# Designing a minibinder against a FeoA-like protein

The target is a ferrous iron transporter FeoA-like domain-containing protein from Alphaproteobacteria.

Target sequence: MIALLDKAPLGVAVRIARINWNAMSDDEGRRLREFGLMEGCEIMPLHRGSIFSRDPLALTIGRMKVIIRSNQAAAIEIEAITA

Starting binder: SDYYEDFIVTDPNGNKQTVQGLVTKDSVDLDVDVNGETYTVYFAGKKSVKEFFKEGETEDGEPKIVFETENGKPVFSISLKDLQ

Predicted starting complex, target first:
């Protein structure tokens, strides 16, 4: 089952299963890597923007709170954290 | 070339502050401090930053982006100063 970060529920920690870097510009990919986004890392969605678009998304990565747009979030596959 | 733009950040109590964000061809990058928490805001994509904020949600027709908890409580909002 493939789930994308842009549709993830808030307040539930998830693990990044895969990142589609080719869907992003070089600058976008560089910046997201600076935030520490990588396969296998744990993140937690916190807040969303508008009720119509659900864009942008606020999330926790380690000690950082980062806000990105749905474009980047849709390129990130997530999986449940088991056991 | 890259330039700085002023953004208005409004906290849950209605207090406003002006924050500079670095604007590039297709992105905005700024840090927002609200209630002792720092958020790094990175807006990038096909739409220009001004188009994104003009299309932002408002119930009153004001161009701003409101961040909420899953229960619909506001955390803070961001708007472009020039659109005020």
């Amino acid at each position: 089952m493939i789930a994308l970060l842009d549709k993830a529920p808030l307040g539930v920690a998830v693990r990044i299963a895969r990142i589609n870097w080719n869907a992003m510009s070089d600058d976008e990919g560089r910046r997201l890597r600076e935030f520490g986004l990588m396969e296998g890392c744990e993140i937690m969605p916190l807040h969303r923007g508008s009720i119509f678009s659900r864009d942008p998304l606020a999330l926790t990565i380690g000690r950082m709170k980062v806000i990105i747009r749905s474009n980047q979030a849709a390129a990130i596959e997530i999986e449940a954290i088991t056991a | 070339s890259d330039y700085y733009e002023d953004f208005i950040v409004t906290d849950p109590n209605g207090n406003k502050q002006t924050v500079q964000g670095l604007v590039t061809k297709d992105s905005v990058d700024l840090d927002v401090d609200v209630n002792g928490e720092t958020y790094t805001v990175y807006f990038a994509g096909k739409k220009s930053v001004k188009e994104f904020f003009k299309e932002g949600e408002t119930e009153d027709g004001e161009p701003k982006i409101v961040f909420e908890t899953e229960n619909g409580k506001p955390v803070f909002s961001i708007s472009l100063k020039d659109l005020q």

All structures and binding outcomes here come from computed predictions, not measurements.

## 1. F43Y and A44F

What happens when F43Y and A44F enlarge two neighbours on the starting binder's fourth strand? Predicted affinity decreases sharply. F43 rests against the target's P56, I67 and R69, whereas Y43 keeps only R69. F44 touches target E28 and Q72 but loses alanine's backbone hydrogen bond to Q72. Either mutation could be responsible, and neither is kept.

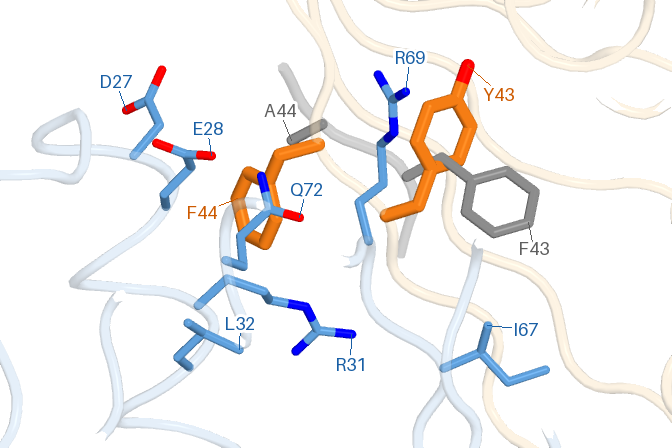
F43Y and A44F near target E28, I67, R69 and Q72, with old side chains gray, new ones orange and target residues blue. In every panel, a dashed line is a polar contact in that particular model; the discussion ignores those that don't recur across predictions.

## 2. V32I

Does one extra carbon on the binder's third strand, V32I, matter? It brings a predicted gain, and this mutant becomes the current lead. Neither side chain makes lasting contact with the target, so the contacts do not explain the result.

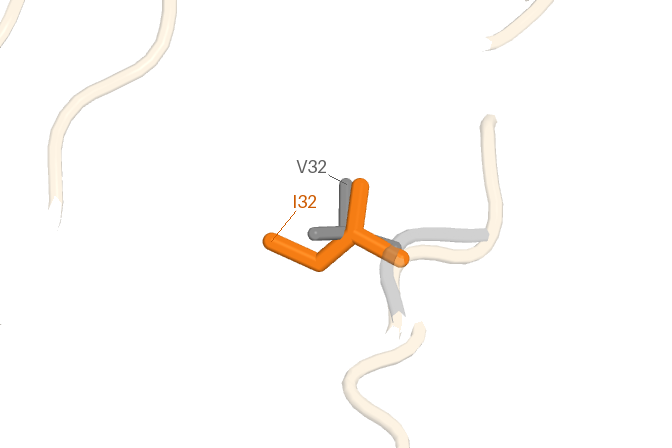
V32I, with no target residue near enough to draw.

## 3. E70R

How does E70R, a charge reversal in a binder loop, fare? It is predicted to be very harmful and is dropped. Glutamate lies against target L10, while arginine finds no stable partner. The binder shifts, separating its Y39 from target H47 and its F52 from target D55 and P56. New contacts from binder I78 and L83 apparently cannot compensate.

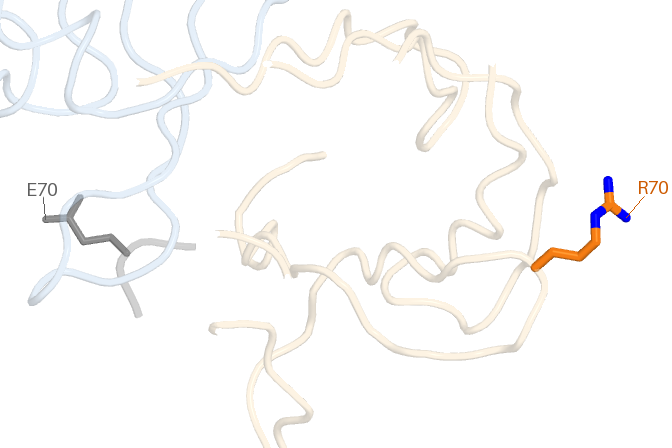
E70R in an overlay, with no target residue in drawing range.

## 4. F76W

What does a bigger ring on the binder's sixth strand, F76W, do? Predicted affinity is about the same, so F76 stays. Both rings meet target I67, which may explain the tolerance. Elsewhere, binder F67 reaches target A58 while binder Y39 loses its packing against target H47.

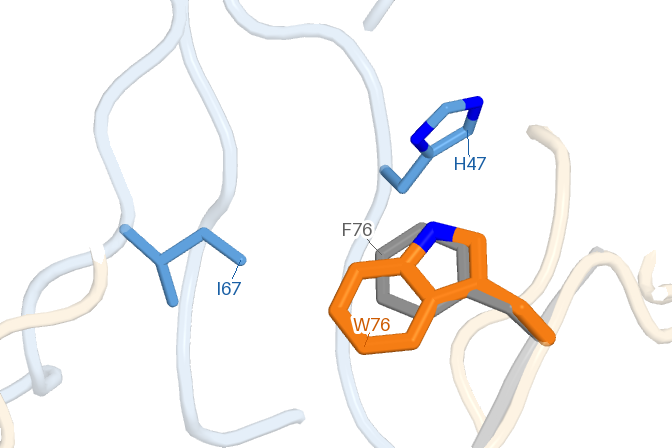
F76W beside target H47 and I67.

## 5. F43L and G56F

What if F43L on the binder's fourth strand is paired with G56F in its helix? The modelled interface improves, and both mutations join the current lead. L43 keeps target P56 and R69 but gives up I67. Where glycine had no lasting contact, F56 covers target D55 and P56, while binder F52 lets go of that proline. Aromatic rings pack well against proline, a plausible benefit, although neither mutation is tested alone.

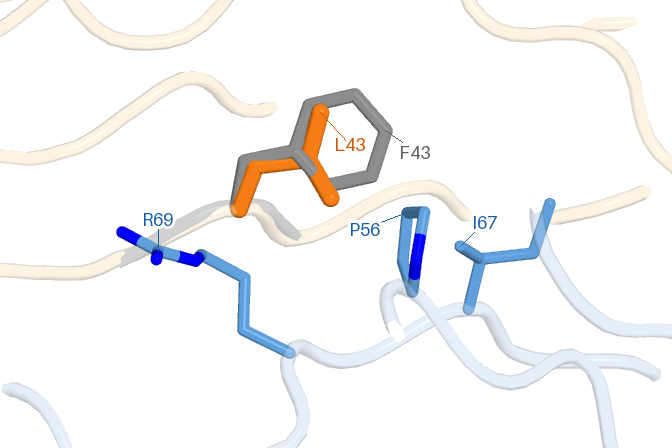
F43L beside target P56, I67 and R69.

## 6. L43Y and F67Y

How do tyrosines on the binder's fourth and fifth strands, L43Y and F67Y, affect it? They cause a large predicted loss and are discarded. In the current lead, L43 touches target P56 and R69, and F67 nestles among target H47, R48, P56 and I67. The mutant cannot be placed reliably, so its contacts are unknown. Added bulk and hydroxyl groups may suit this partly nonpolar patch poorly.

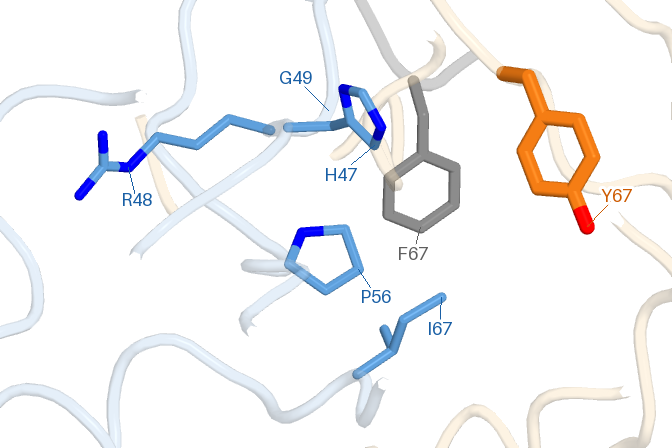
F67Y overlaid near target H47, R48, P56 and I67.

## 7. T69D

Does adding a negative charge to a binder loop with T69D change anything? The mutation is predicted to be harmless but offers no clear gain, so T69 stays. Threonine only grazes target L10 and H47, and aspartate brushes those two and L46, suggesting a peripheral position.

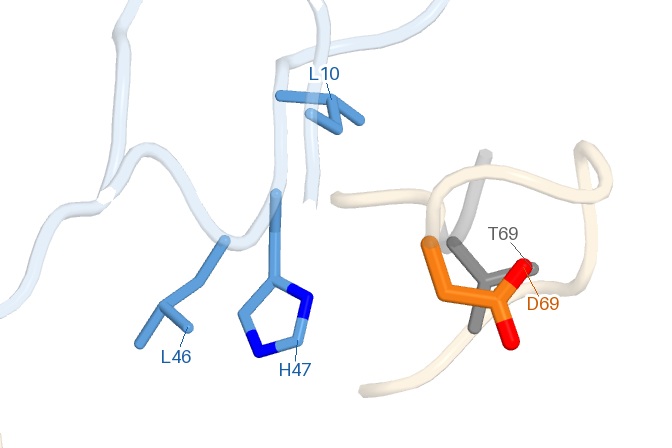
T69D near target L10, L46 and H47.

## 8. E70D

What about shortening the next loop residue with E70D? Predicted affinity hardly moves, and the current lead keeps E70. Aspartate preserves the contact with target L10 that arginine lost, which suggests that an acid of either length fits here.

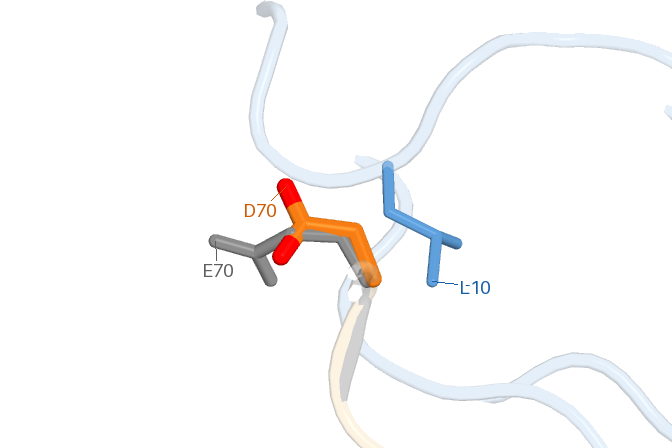
E70D beside target L10.

## 9. P12A and G45K

What follows from two binder loop mutations, P12A and G45K? Together they are predicted to improve binding, and both are carried forward. Position 12 has no lasting target contact either way. G45 skims target E28, R69 and N71, and K45 skims only R69. Nearby, the backbone hydrogen bond of binder A44 switches from target Q72 to R69. Binder F67 also gains target A58, while binder D26 approaches the like-charged target D27. A subtle rearrangement may underlie the gain, but neither mutation can be singled out.

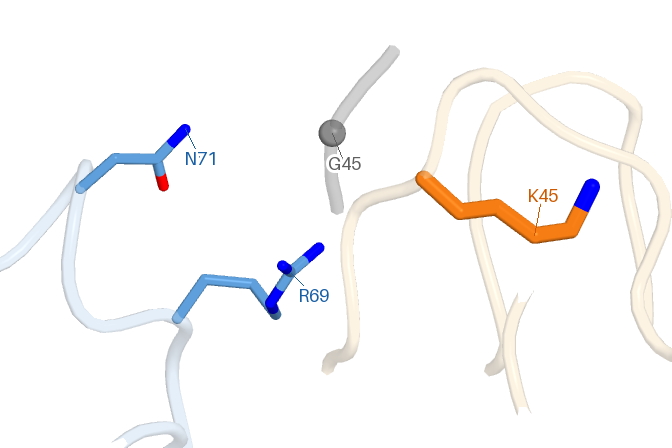
G45K near target R69 and N71.

## 10. Y42N and F67E

Can Y42N and F67E put polar side chains in place of two rings on the binder's strands? The modelled interface deteriorates severely, and the current lead stands. Y42 normally lies against the target's helical residues E28, R31, L32 and F35, and F67 against target H47, P56, A58 and I67. No dependable binding arrangement emerges for the mutant, plausibly because two broad packing surfaces vanish at once.

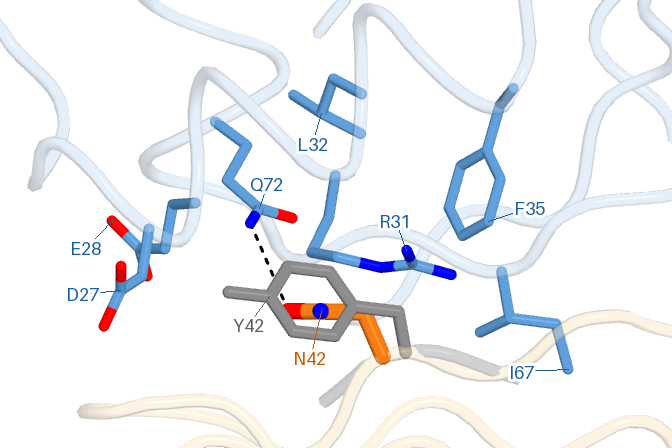
Y42N with target E28, R31, L32 and F35.

## 11. Y42K and L43W

What do Y42K and L43W do side by side on the binder's fourth strand? The pair is predicted to impair binding greatly and is not kept. Again the binder's placement is uncertain. Lysine would bring positive charge near target R31, and tryptophan might crowd target P56 and R69, but both explanations are inferences.

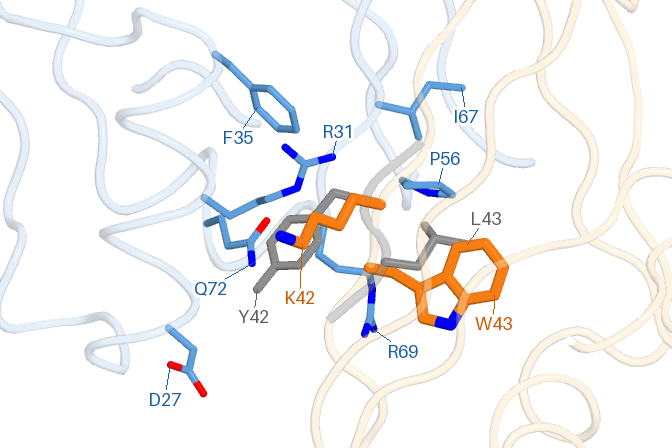
Y42K and L43W overlaid near target R31, F35, P56 and R69.

## 12. D29Y and Y42A

Suppose D29Y adds a ring to the binder's third strand while Y42A takes one from its fourth: what results? The predicted loss is large, and both are rejected. Y29 packs against and hydrogen-bonds to target R31, replacing aspartate's salt bridge. A42 retains its backbone pairing with target I67 and its contact with F35, but no longer reaches E28, R31 or L32. Both the lost charge pair and the uncovered helix may contribute.

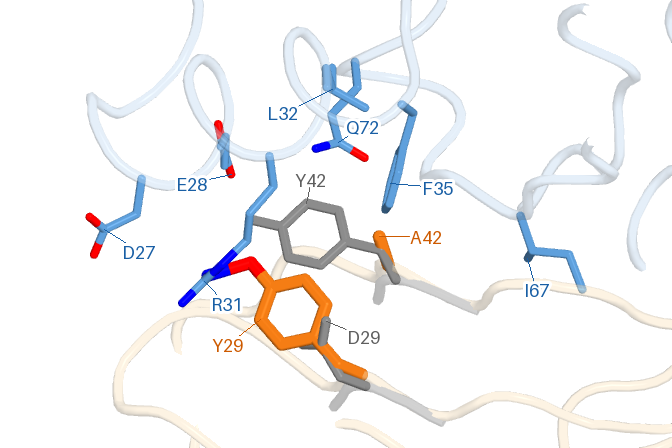
D29Y and Y42A near target E28, R31, L32 and F35.

## 13. Y42S and E70F

How does the binder respond to Y42S on its strand and E70F in its loop? Predicted affinity decreases steeply, leaving the current lead unchanged. The binder moves, and S42 only brushes the target, without tyrosine's helix packing or backbone bond to target I67. F70 loses glutamate's packing against target L10 and its hydrogen bond to that residue's backbone, which a phenyl ring cannot make. Either loss could matter.

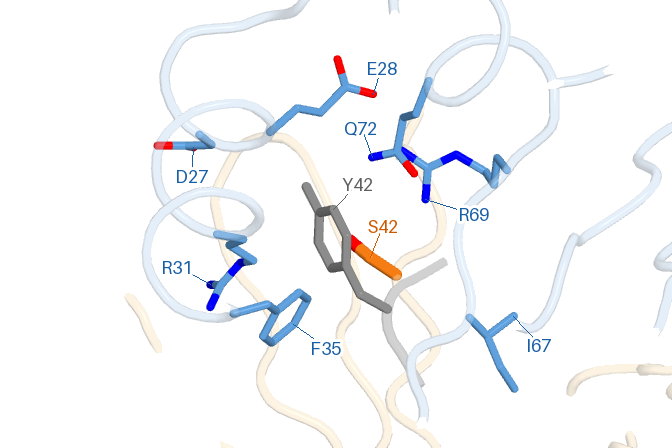
Y42S near target R31, F35, I67 and R69.

## 14. F67Y and V75Y

What comes of combining F67Y with V75Y on the binder's sixth strand? This mutant is predicted to be much weaker and is set aside. The binder repositions, leaving Y67 with none of phenylalanine's steady contacts. Y75 merely grazes target H47, against which valine packed, and binder Y39 loses its hydrogen bond to that histidine. Both mutants containing F67Y fare badly, hinting that the hydroxyl is unwelcome, though each carries a second mutation.

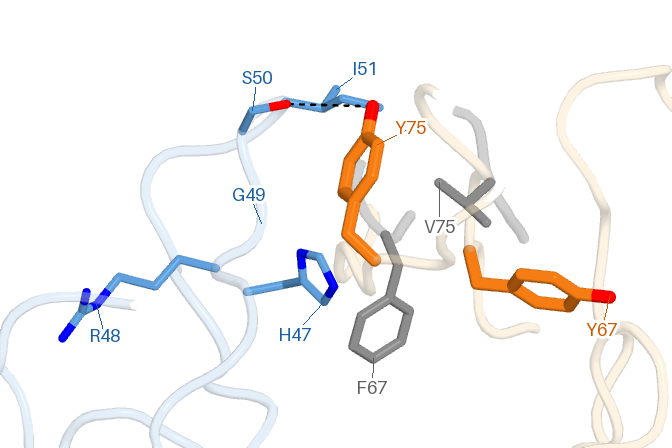
F67Y and V75Y overlaid near target H47, R48 and S50.

## 15. E68R

Does reversing a charge on the binder's fifth strand, E68R, make a difference? It produces a large predicted loss, so E68 stays. Glutamate pairs backbone to backbone with target R48 and rests against S50, whereas arginine holds neither. The binder shifts, with its Y42 leaving target L32 and its L43 leaving target P56. Repulsion from target R48 is one possible cause.

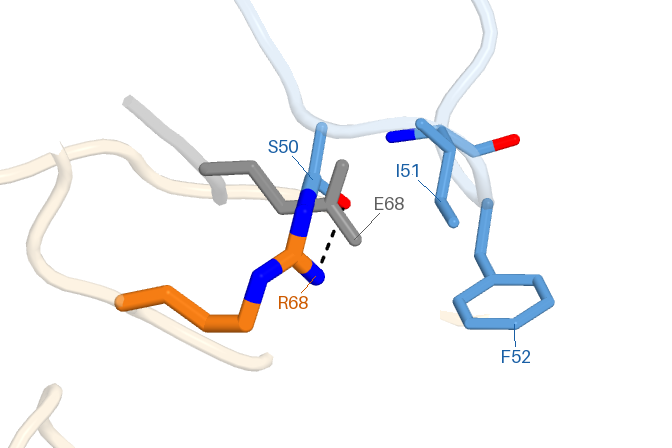
E68R overlaid near target S50, I51 and F52.

## 16. F56W

What is the effect of enlarging a ring in the binder's helix with F56W? Predicted affinity is essentially unchanged, and F56 is retained. In the current lead, phenylalanine packs only against target D55. Tryptophan reaches target P56 too, without evident benefit.

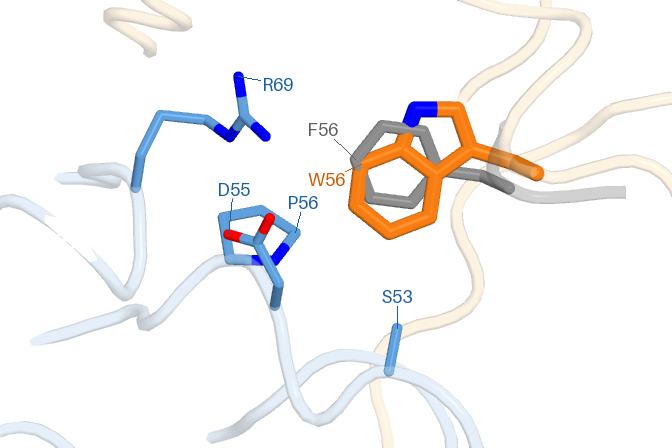
F56W near target S53, D55, P56 and R69.

## The best design and what the target favors

The best design carries P12A, V32I, F43L, G45K and G56F, with a confidently modelled interface and a large predicted gain over the start.

Final binder: SDYYEDFIVTDANGNKQTVQGLVTKDSVDLDIDVNGETYTVYLAKKKSVKEFFKEFETEDGEPKIVFETENGKPVFSISLKDLQ

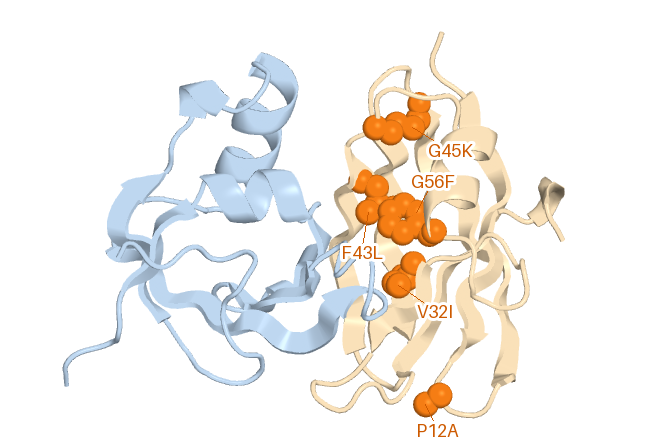
The final complex, with the target pale blue, the binder pale orange and side chains that differ from the start as orange spheres.

The predictions favor a binder that pairs its backbone with the target in two places: binder T40 and Y42 with target K65 and I67, and binder V66 and E68 with target S50 and R48. Two binder rings appear to anchor this arrangement, Y42 on the target's helix and F67 among target H47, P56, A58 and I67, although their replacements all come in double mutants. Binder Y39 hydrogen-bonds to target H47, and binder D29 and E37 form salt bridges with target R31 and K65.

Around target D55, P56 and R69, the models prefer leucine at binder position 43 combined with phenylalanine or tryptophan at 56. They also favor glutamate at binder position 68 and either acid at 70. They argue clearly against arginine at 68 or 70 and, more tentatively, against removing the ring at 42, adding polarity at 67, or placing tyrosine or tryptophan at 43.